The starting design is a 116-residue nanobody set against a largely helical face of the acyl carrier protein homolog from Ureaplasma parvum serovar 3. All structures and binding effects described here are predicted by computation, and none is measured.

Target sequence: MSINIKDLIMKIAKENKIALNMDNLNIELKSLGIDSLSAMNLIMKIEDQIGVQLPDEKLLKIKNLRDLINAFEDVLK

Starting design: QLQLVESGGGLVQAGGSLRLSCTASGSTFVMGWFRQGPGKEREFVAVIDSSGGSTYYVDSVKGRFTISRDNAKNTLYLQMNSLKSEDTAVYYCAAQTPYDASTTYWGKGTRVTVSS

A model of the two together, with the target as the first chain:
Amino acid sequence: MSINIKDLIMKIAKENKIALNMDNLNIELKSLGIDSLSAMNLIMKIEDQIGVQLPDEKLLKIKNLRDLINAFEDVLK
Amino acid sequence: QLQLVESGGGLVQAGGSLRLSCTASGSTFVMGWFRQGPGKEREFVAVIDSSGGSTYYVDSVKGRFTISRDNAKNTLYLQMNSLKSEDTAVYYCAAQTPYDASTTYWGKGTRVTVSS
Repeated sequence: MSINIKDLIMKIAKENKIALNMDNLNIELKSLGIDSLSAMNLIMKIEDQIGVQLPDEKLLKIKNLRDLINAFEDVLK
Repeated sequence: QLQLVESGGGLVQAGGSLRLSCTASGSTFVMGWFRQGPGKEREFVAVIDSSGGSTYYVDSVKGRFTISRDNAKNTLYLQMNSLKSEDTAVYYCAAQTPYDASTTYWGKGTRVTVSS
């Protein structure tokens, strides 16, 4: 399946009123004001949409949008 | 302004069960459970969306814990089965309101101790 994870994340974040900065993927989520509950909500919605779940080892390493995008791209390969 | 009060914690033997509750003082959006074990950082346990239709769990509790909510009572639940000593922690309720998704409110926690 060829899914543009970046576009999906933008769509889901907008639907859940989570402000993302797609101009710089390396900014930490907490620096964008995205706390742990918001991050888990976002991840939950992405997993629901694409039908996969992230293993804990990938989940624990997510600190910014690049990490989030890479984690989901990796599980879809 | 949103207040969250957890209850249901206690001492339980390994293999046992507990049900945690968290009552919110008003309407809630996404809600979740986090926990902090002795000498550890607070970690994610489970999250549930506003309707109760979507849930997500950390792998270590999957199949043993069930998150649920009763929106008529503004109450979040965590049913904990097959408890293990590593589940020993203070369990925190977290929630956002429908009016401001940028602010997460936290309860003061309820202590769960699992003895072997």

Residues are numbered sequentially along each chain, not by an antibody scheme. Binder V30, F34, Q96 and T104 surround target L37, while binder F44, V47, S54 and Y56 cover the patch formed by target M40 and M44. Around these nonpolar contacts, binder Q96 and T104 hydrogen-bond to target S38 and D35 respectively, and binder D49 forms a salt bridge with target K45. Each trial makes replacements in the best binder so far, called the template, and is compared with it.

## Trial 1: position 96

Q96->L, early in the binder's CDR3 loop, ranks lower. Glutamine rests against target L37 and hydrogen-bonds to S38, whereas the leucine variant has no reliable pose. Leucine cannot make that hydrogen bond, which may explain the loss.

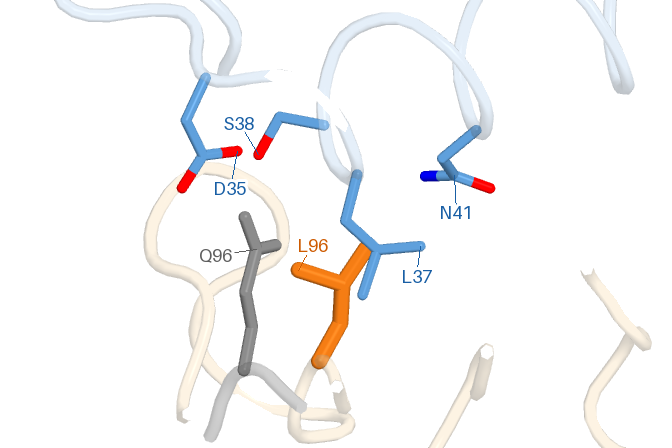
Q96->L, with the old side chain gray, the new one orange, and target D35, L37, S38 and N41 blue. Dashes in these pictures mark polar contacts in a single prediction; a bond that most other predictions lack is treated as absent in the text.

## Trial 2: positions 30 and 94

With V30->A and A94->L, computed binding goes down. In the template, V30 lies against target L37 and N41, and A94 only grazes L37. The variant cannot be placed with confidence, so lost packing and added crowding both remain possible causes.

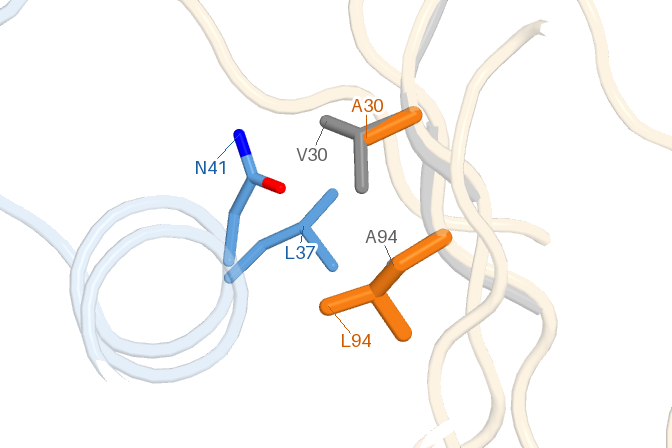
V30->A and A94->L, overlaid on the earlier pose beside target L37 and N41.

## Trial 3: position 49

The CDR2 replacement D49->L ranks lower. It removes the salt bridge to target K45, and the pose becomes uncertain. Leaving that lysine without an acidic partner is a plausible cost.

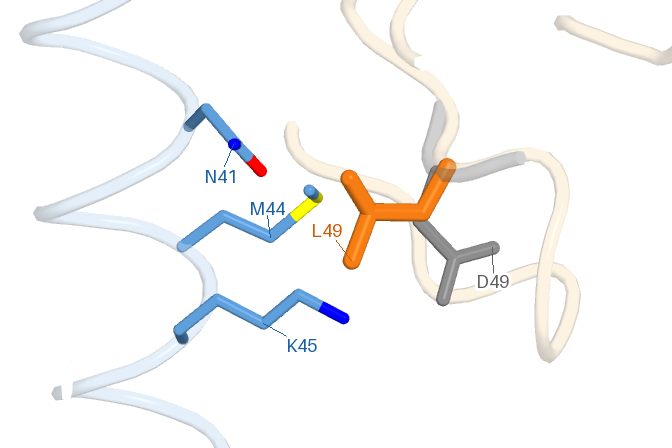
D49->L, overlaid on the earlier pose near target N41, M44 and K45.

## Trial 4: position 32

Computed binding goes down sharply with G32->E. The glycine just brushes target L37, and no dependable pose emerges for glutamate. A long, charged side chain probably intrudes on the nonpolar space that L37 occupies.

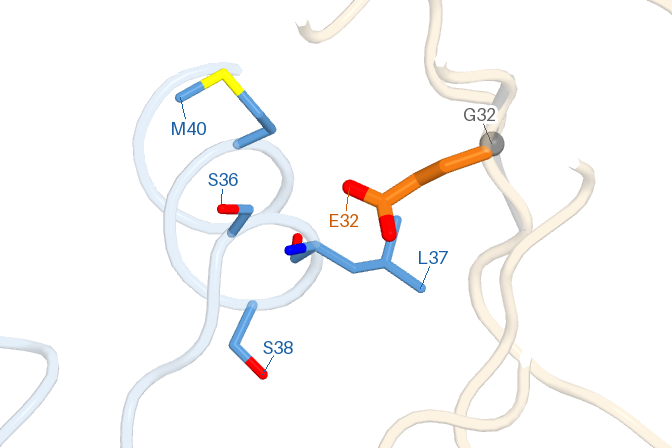
G32->E, overlaid on the earlier pose with target S36, L37, S38 and M40.

## Trial 5: positions 49 and 96

Together, D49->S and Q96->L rank lower. They give up the side chains that pair with target K45 and S38, and the binder's placement is unresolved. Q96->L is already unfavorable alone, so serine's own effect is unknown.

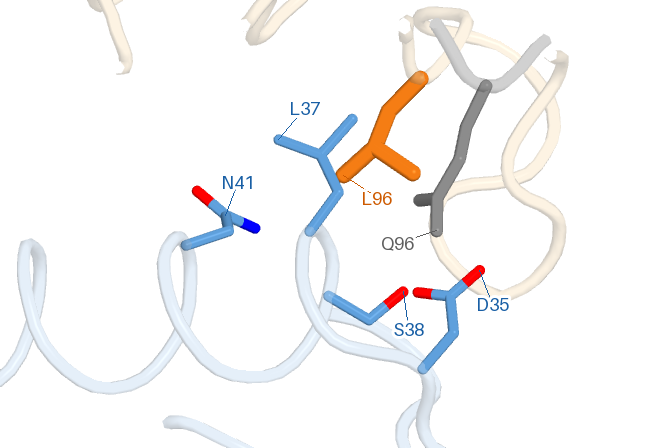
Q96->L beside target D35, L37, S38 and N41.

## Trial 6: positions 55 and 104

The variant carrying T55->V and T104->R ranks far lower. T55 hardly meets target M44, but T104 hydrogen-bonds to target D35 and leans on L37. Arginine may be too long for that site, although two replacements and an uncertain pose leave the cause open.

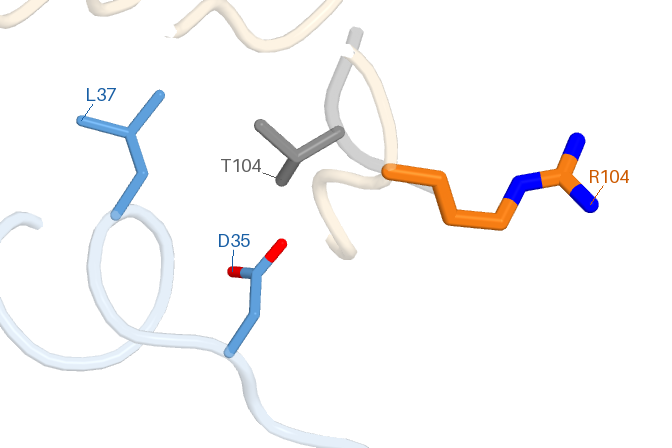
T104->R beside target D35 and L37.

## Trial 7: positions 29 and 54

With F29->E and S54->R, computed binding goes up greatly, and this variant becomes the template. In CDR1, F29 only skims target N16 and N41, whereas E29 forms a salt bridge with K45. In CDR2, S54 touches target M44 and hydrogen-bonds to D48, whereas R54 lies along E47 and D48 and forms a salt bridge with E47. Both new charges complement the target helix, but their contributions cannot be separated.

The pose also shifts. Binder F44 reaches target L60, and binder Y56 and K62 meet target D56. Among the contacts lost is the bridge from binder D49 to target K45.

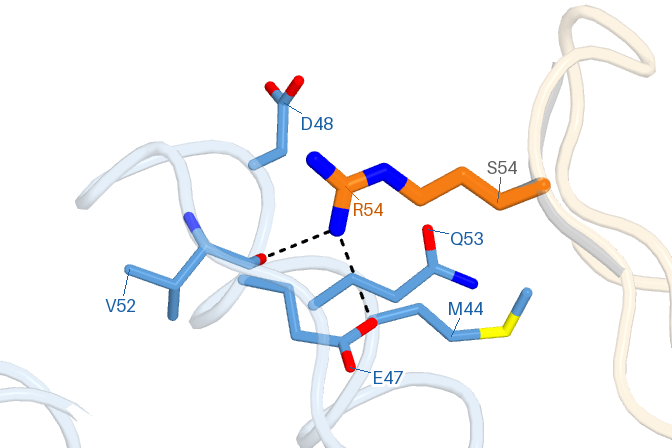
S54->R, with the two binders superimposed, near target M44, E47, D48, V52 and Q53.

## Trial 8: positions 29 and 101

E29->K with A101->N ranks far lower. Lysine puts a like charge beside target K45 where there was a salt bridge. In CDR3, A101 fits against target I18 and N41 and uses its backbone to hydrogen-bond to N16 and S38, while asparagine makes only a hydrogen bond to N16. Repulsion and a poorer loop fit may both contribute.

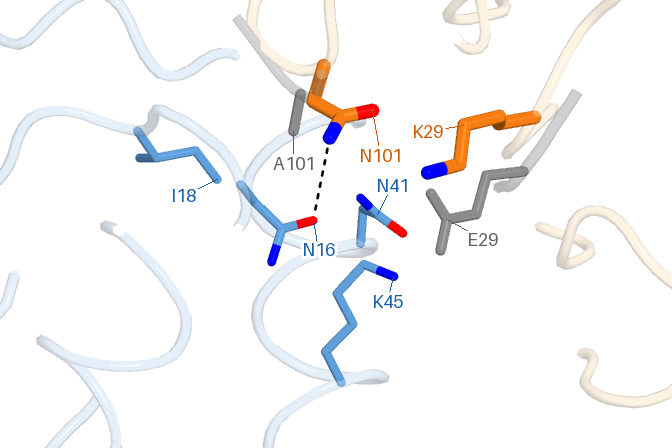
A101->N and E29->K with target N16, I18, N41 and K45.

## Trial 9: position 96

Q96->S sends computed binding down steeply. In this template, glutamine contacts target L37 and hydrogen-bonds to S38 and N41, but serine scarcely reaches L37 or N41. Binder D100 also loses its salt bridge to target K17. Polarity without length appears insufficient here.

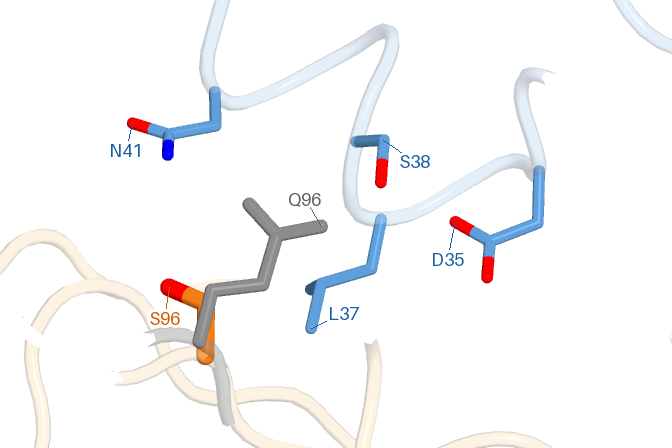
Q96->S near target D35, L37, S38 and N41.

## Trial 10: positions 103 and 104

The pair T103->Y and T104->S ranks lower. Neither residue at 103 contacts the target consistently. Serine at 104 keeps the hydrogen bond to target D35 but loses the contact with L37, suggesting a role for threonine's methyl group. An indirect effect of tyrosine is also possible, since the loop loses contacts with target K17.

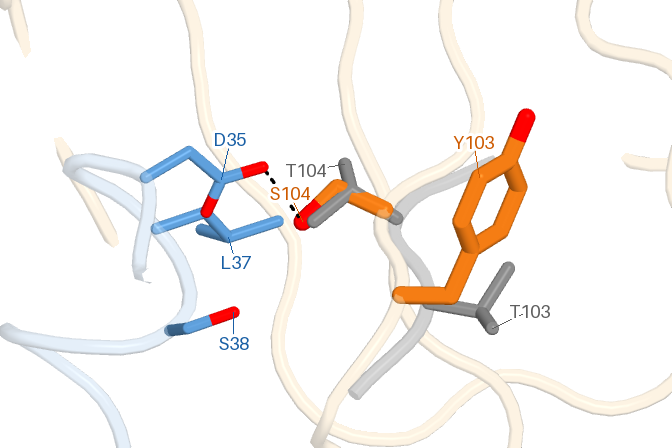
T104->S and T103->Y near target D35, L37 and S38.

## Trial 11: position 95

Computed binding goes down with A95->F, at the base of CDR3. The ring makes only the same marginal contact with target L37 as alanine, and binder R54 loses its packing against target E47. The local contacts offer no clear explanation.

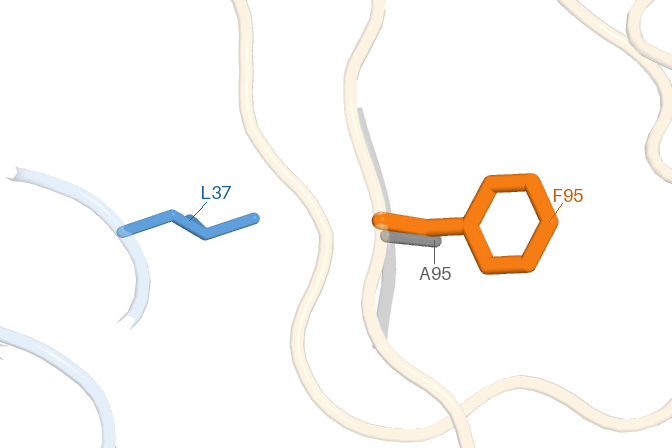
A95->F beside target L37.

## Trial 12: position 30

V30->M ranks lower than the template. Methionine retains valine's contacts with target L37 and N41 and extends to M44, but binder V47 loses its own contact with M44. The longer side chain may simply displace a useful neighbor.

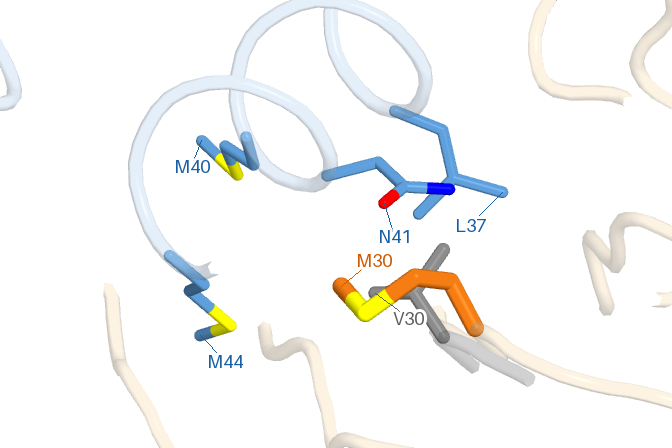
V30->M among target L37, M40, N41 and M44.

## Trial 13: positions 32 and 102

When G32->N is combined with S102->R, computed binding goes down sharply. G32 sits at the edge of target L37 and S102 lies against target K17, while the variant has no trustworthy pose. Asparagine could crowd L37, as suspected for glutamate, and arginine could repel K17.

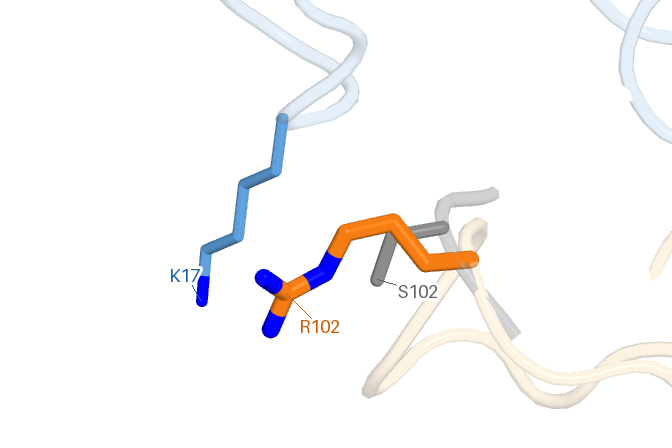
S102->R beside target K17.

## Trial 14: positions 29 and 56

E29->L and Y56->R together rank lower. Leucine gives up the salt bridge to target K45 and finds no stable contact. Arginine keeps much of tyrosine's packing, on target M44, Q53 and L59, and adds salt bridges to E47 and D56. These apparently fail to offset the losses, which include the bridge from binder D100 to target K17.

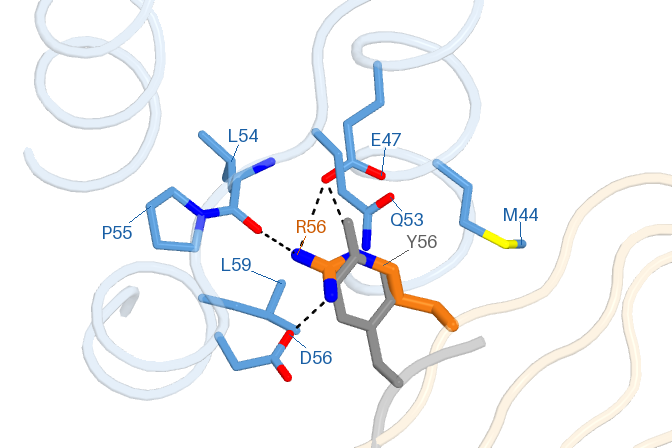
Y56->R with target M44, E47, Q53, L54, D56 and L59.

## Trial 15: position 102

S102->L ranks higher and is carried into the template. Serine lies against target K17, whereas leucine settles on I18 and I34, two nonpolar loop residues. Covering them probably outweighs the loss of the links from binder D100 to target K17 and from binder Q96 to target N41. Farther away, binder D49 and R54 gain contact with target M44.

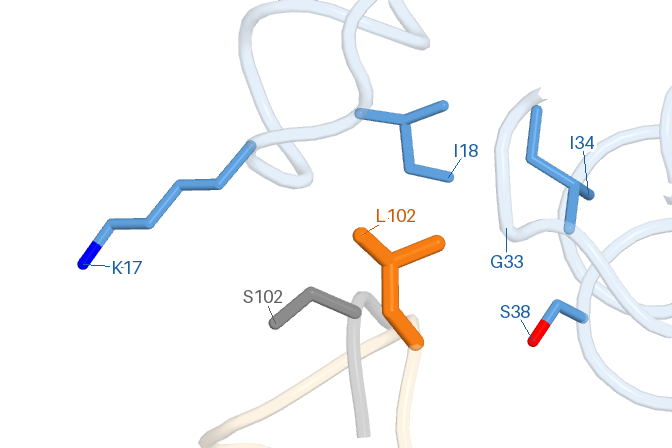
S102->L near target K17, I18, G33, I34 and S38.

## Trial 16: positions 96 and 104

With Q96->S and T104->S, the design ranks far lower. S96 loses glutamine's close fit against target L37 and S38, along with the hydrogen bond to S38. S104 preserves the contacts with target D35 and L37 and adds its own bond to S38. The result agrees with the large penalty for Q96->S alone on the previous template.

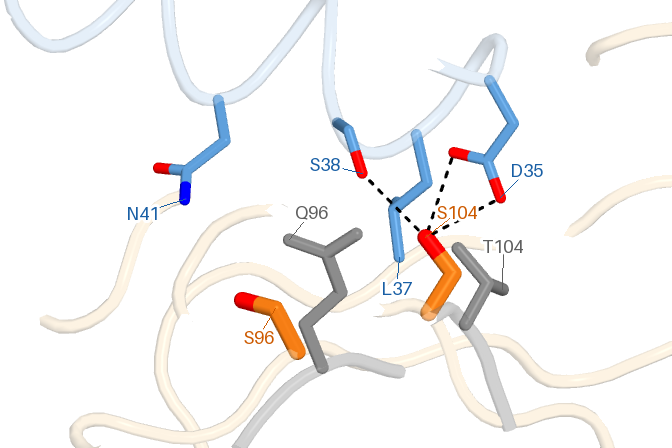
T104->S and Q96->S beside target D35, L37, S38 and N41.

## Trial 17: positions 56 and 96

Computed binding goes down by a large margin with Y56->R and Q96->N. Arginine again retains tyrosine's main contacts and bridges to target E47 and D56. Asparagine still touches target L37 but hydrogen-bonds to N41 instead of S38. Its shorter reach is a plausible cause, though neither replacement is tested alone.

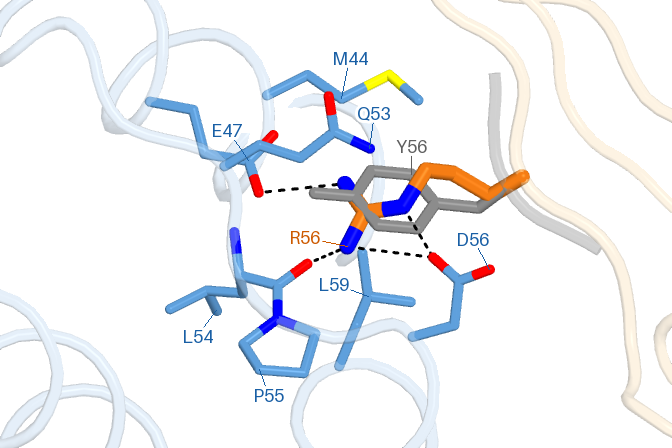
Y56->R among target M44, E47, Q53, L54, D56 and L59.

## Trial 18: position 104

T104->N ranks far lower. Both side chains hydrogen-bond to target D35 and touch L37, so the local contacts do not account for the drop. Threonine's branched shape may matter, as may distant rearrangements such as binder D49 leaving target M44.

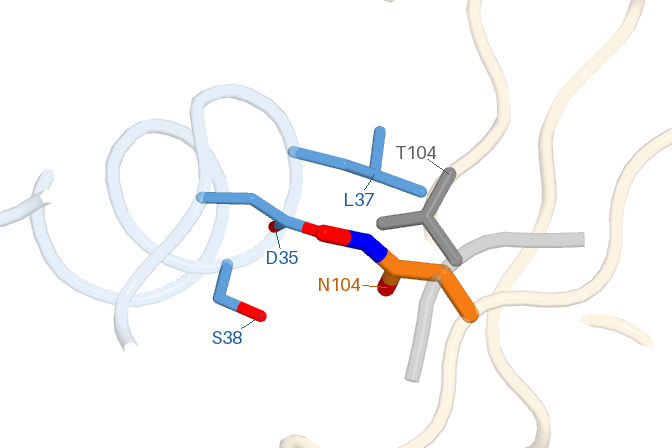
T104->N beside target D35, L37 and S38.

## The resulting design

The best design overall comes from trial 15 and carries F29->E, S54->R and S102->L. It ranks far higher than the start, and its interface is predicted with confidence.

Final design: QLQLVESGGGLVQAGGSLRLSCTASGSTEVMGWFRQGPGKEREFVAVIDSSGGRTYYVDSVKGRFTISRDNAKNTLYLQMNSLKSEDTAVYYCAAQTPYDALTTYWGKGTRVTVSS

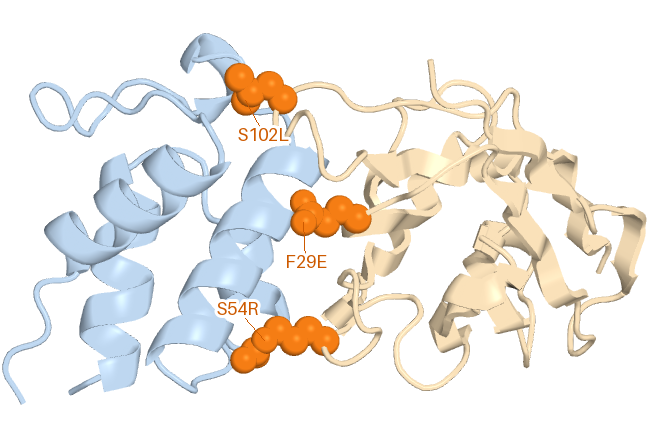
The whole final complex, with the target pale blue, the binder pale orange, and side chains that differ from the start as orange spheres.

The predictions favor a binder that encloses target L37 and covers M40 and M44. Binder V30, F44, V47 and Y56 supply much of this nonpolar surface. Glutamine at binder 96 and threonine at 104 combine packing on L37 with hydrogen bonds to target S38 and D35, and every variant that alters either ranks lower.

Around this core, the predictions favor an acidic side chain at binder 29 facing target K45, together with arginine at 54 facing target E47 and D48, although these two are gained only as a pair. A nonpolar side chain at binder 102, here leucine, extends the interface onto target I18 and I34 and raises computed binding by itself.

The changes to avoid are added bulk at binder 30, 32 or 95, shorter side chains at 96, and any that leave target K45 without an acidic partner. An extra contact is no guarantee of stronger predicted binding when others are lost to make it.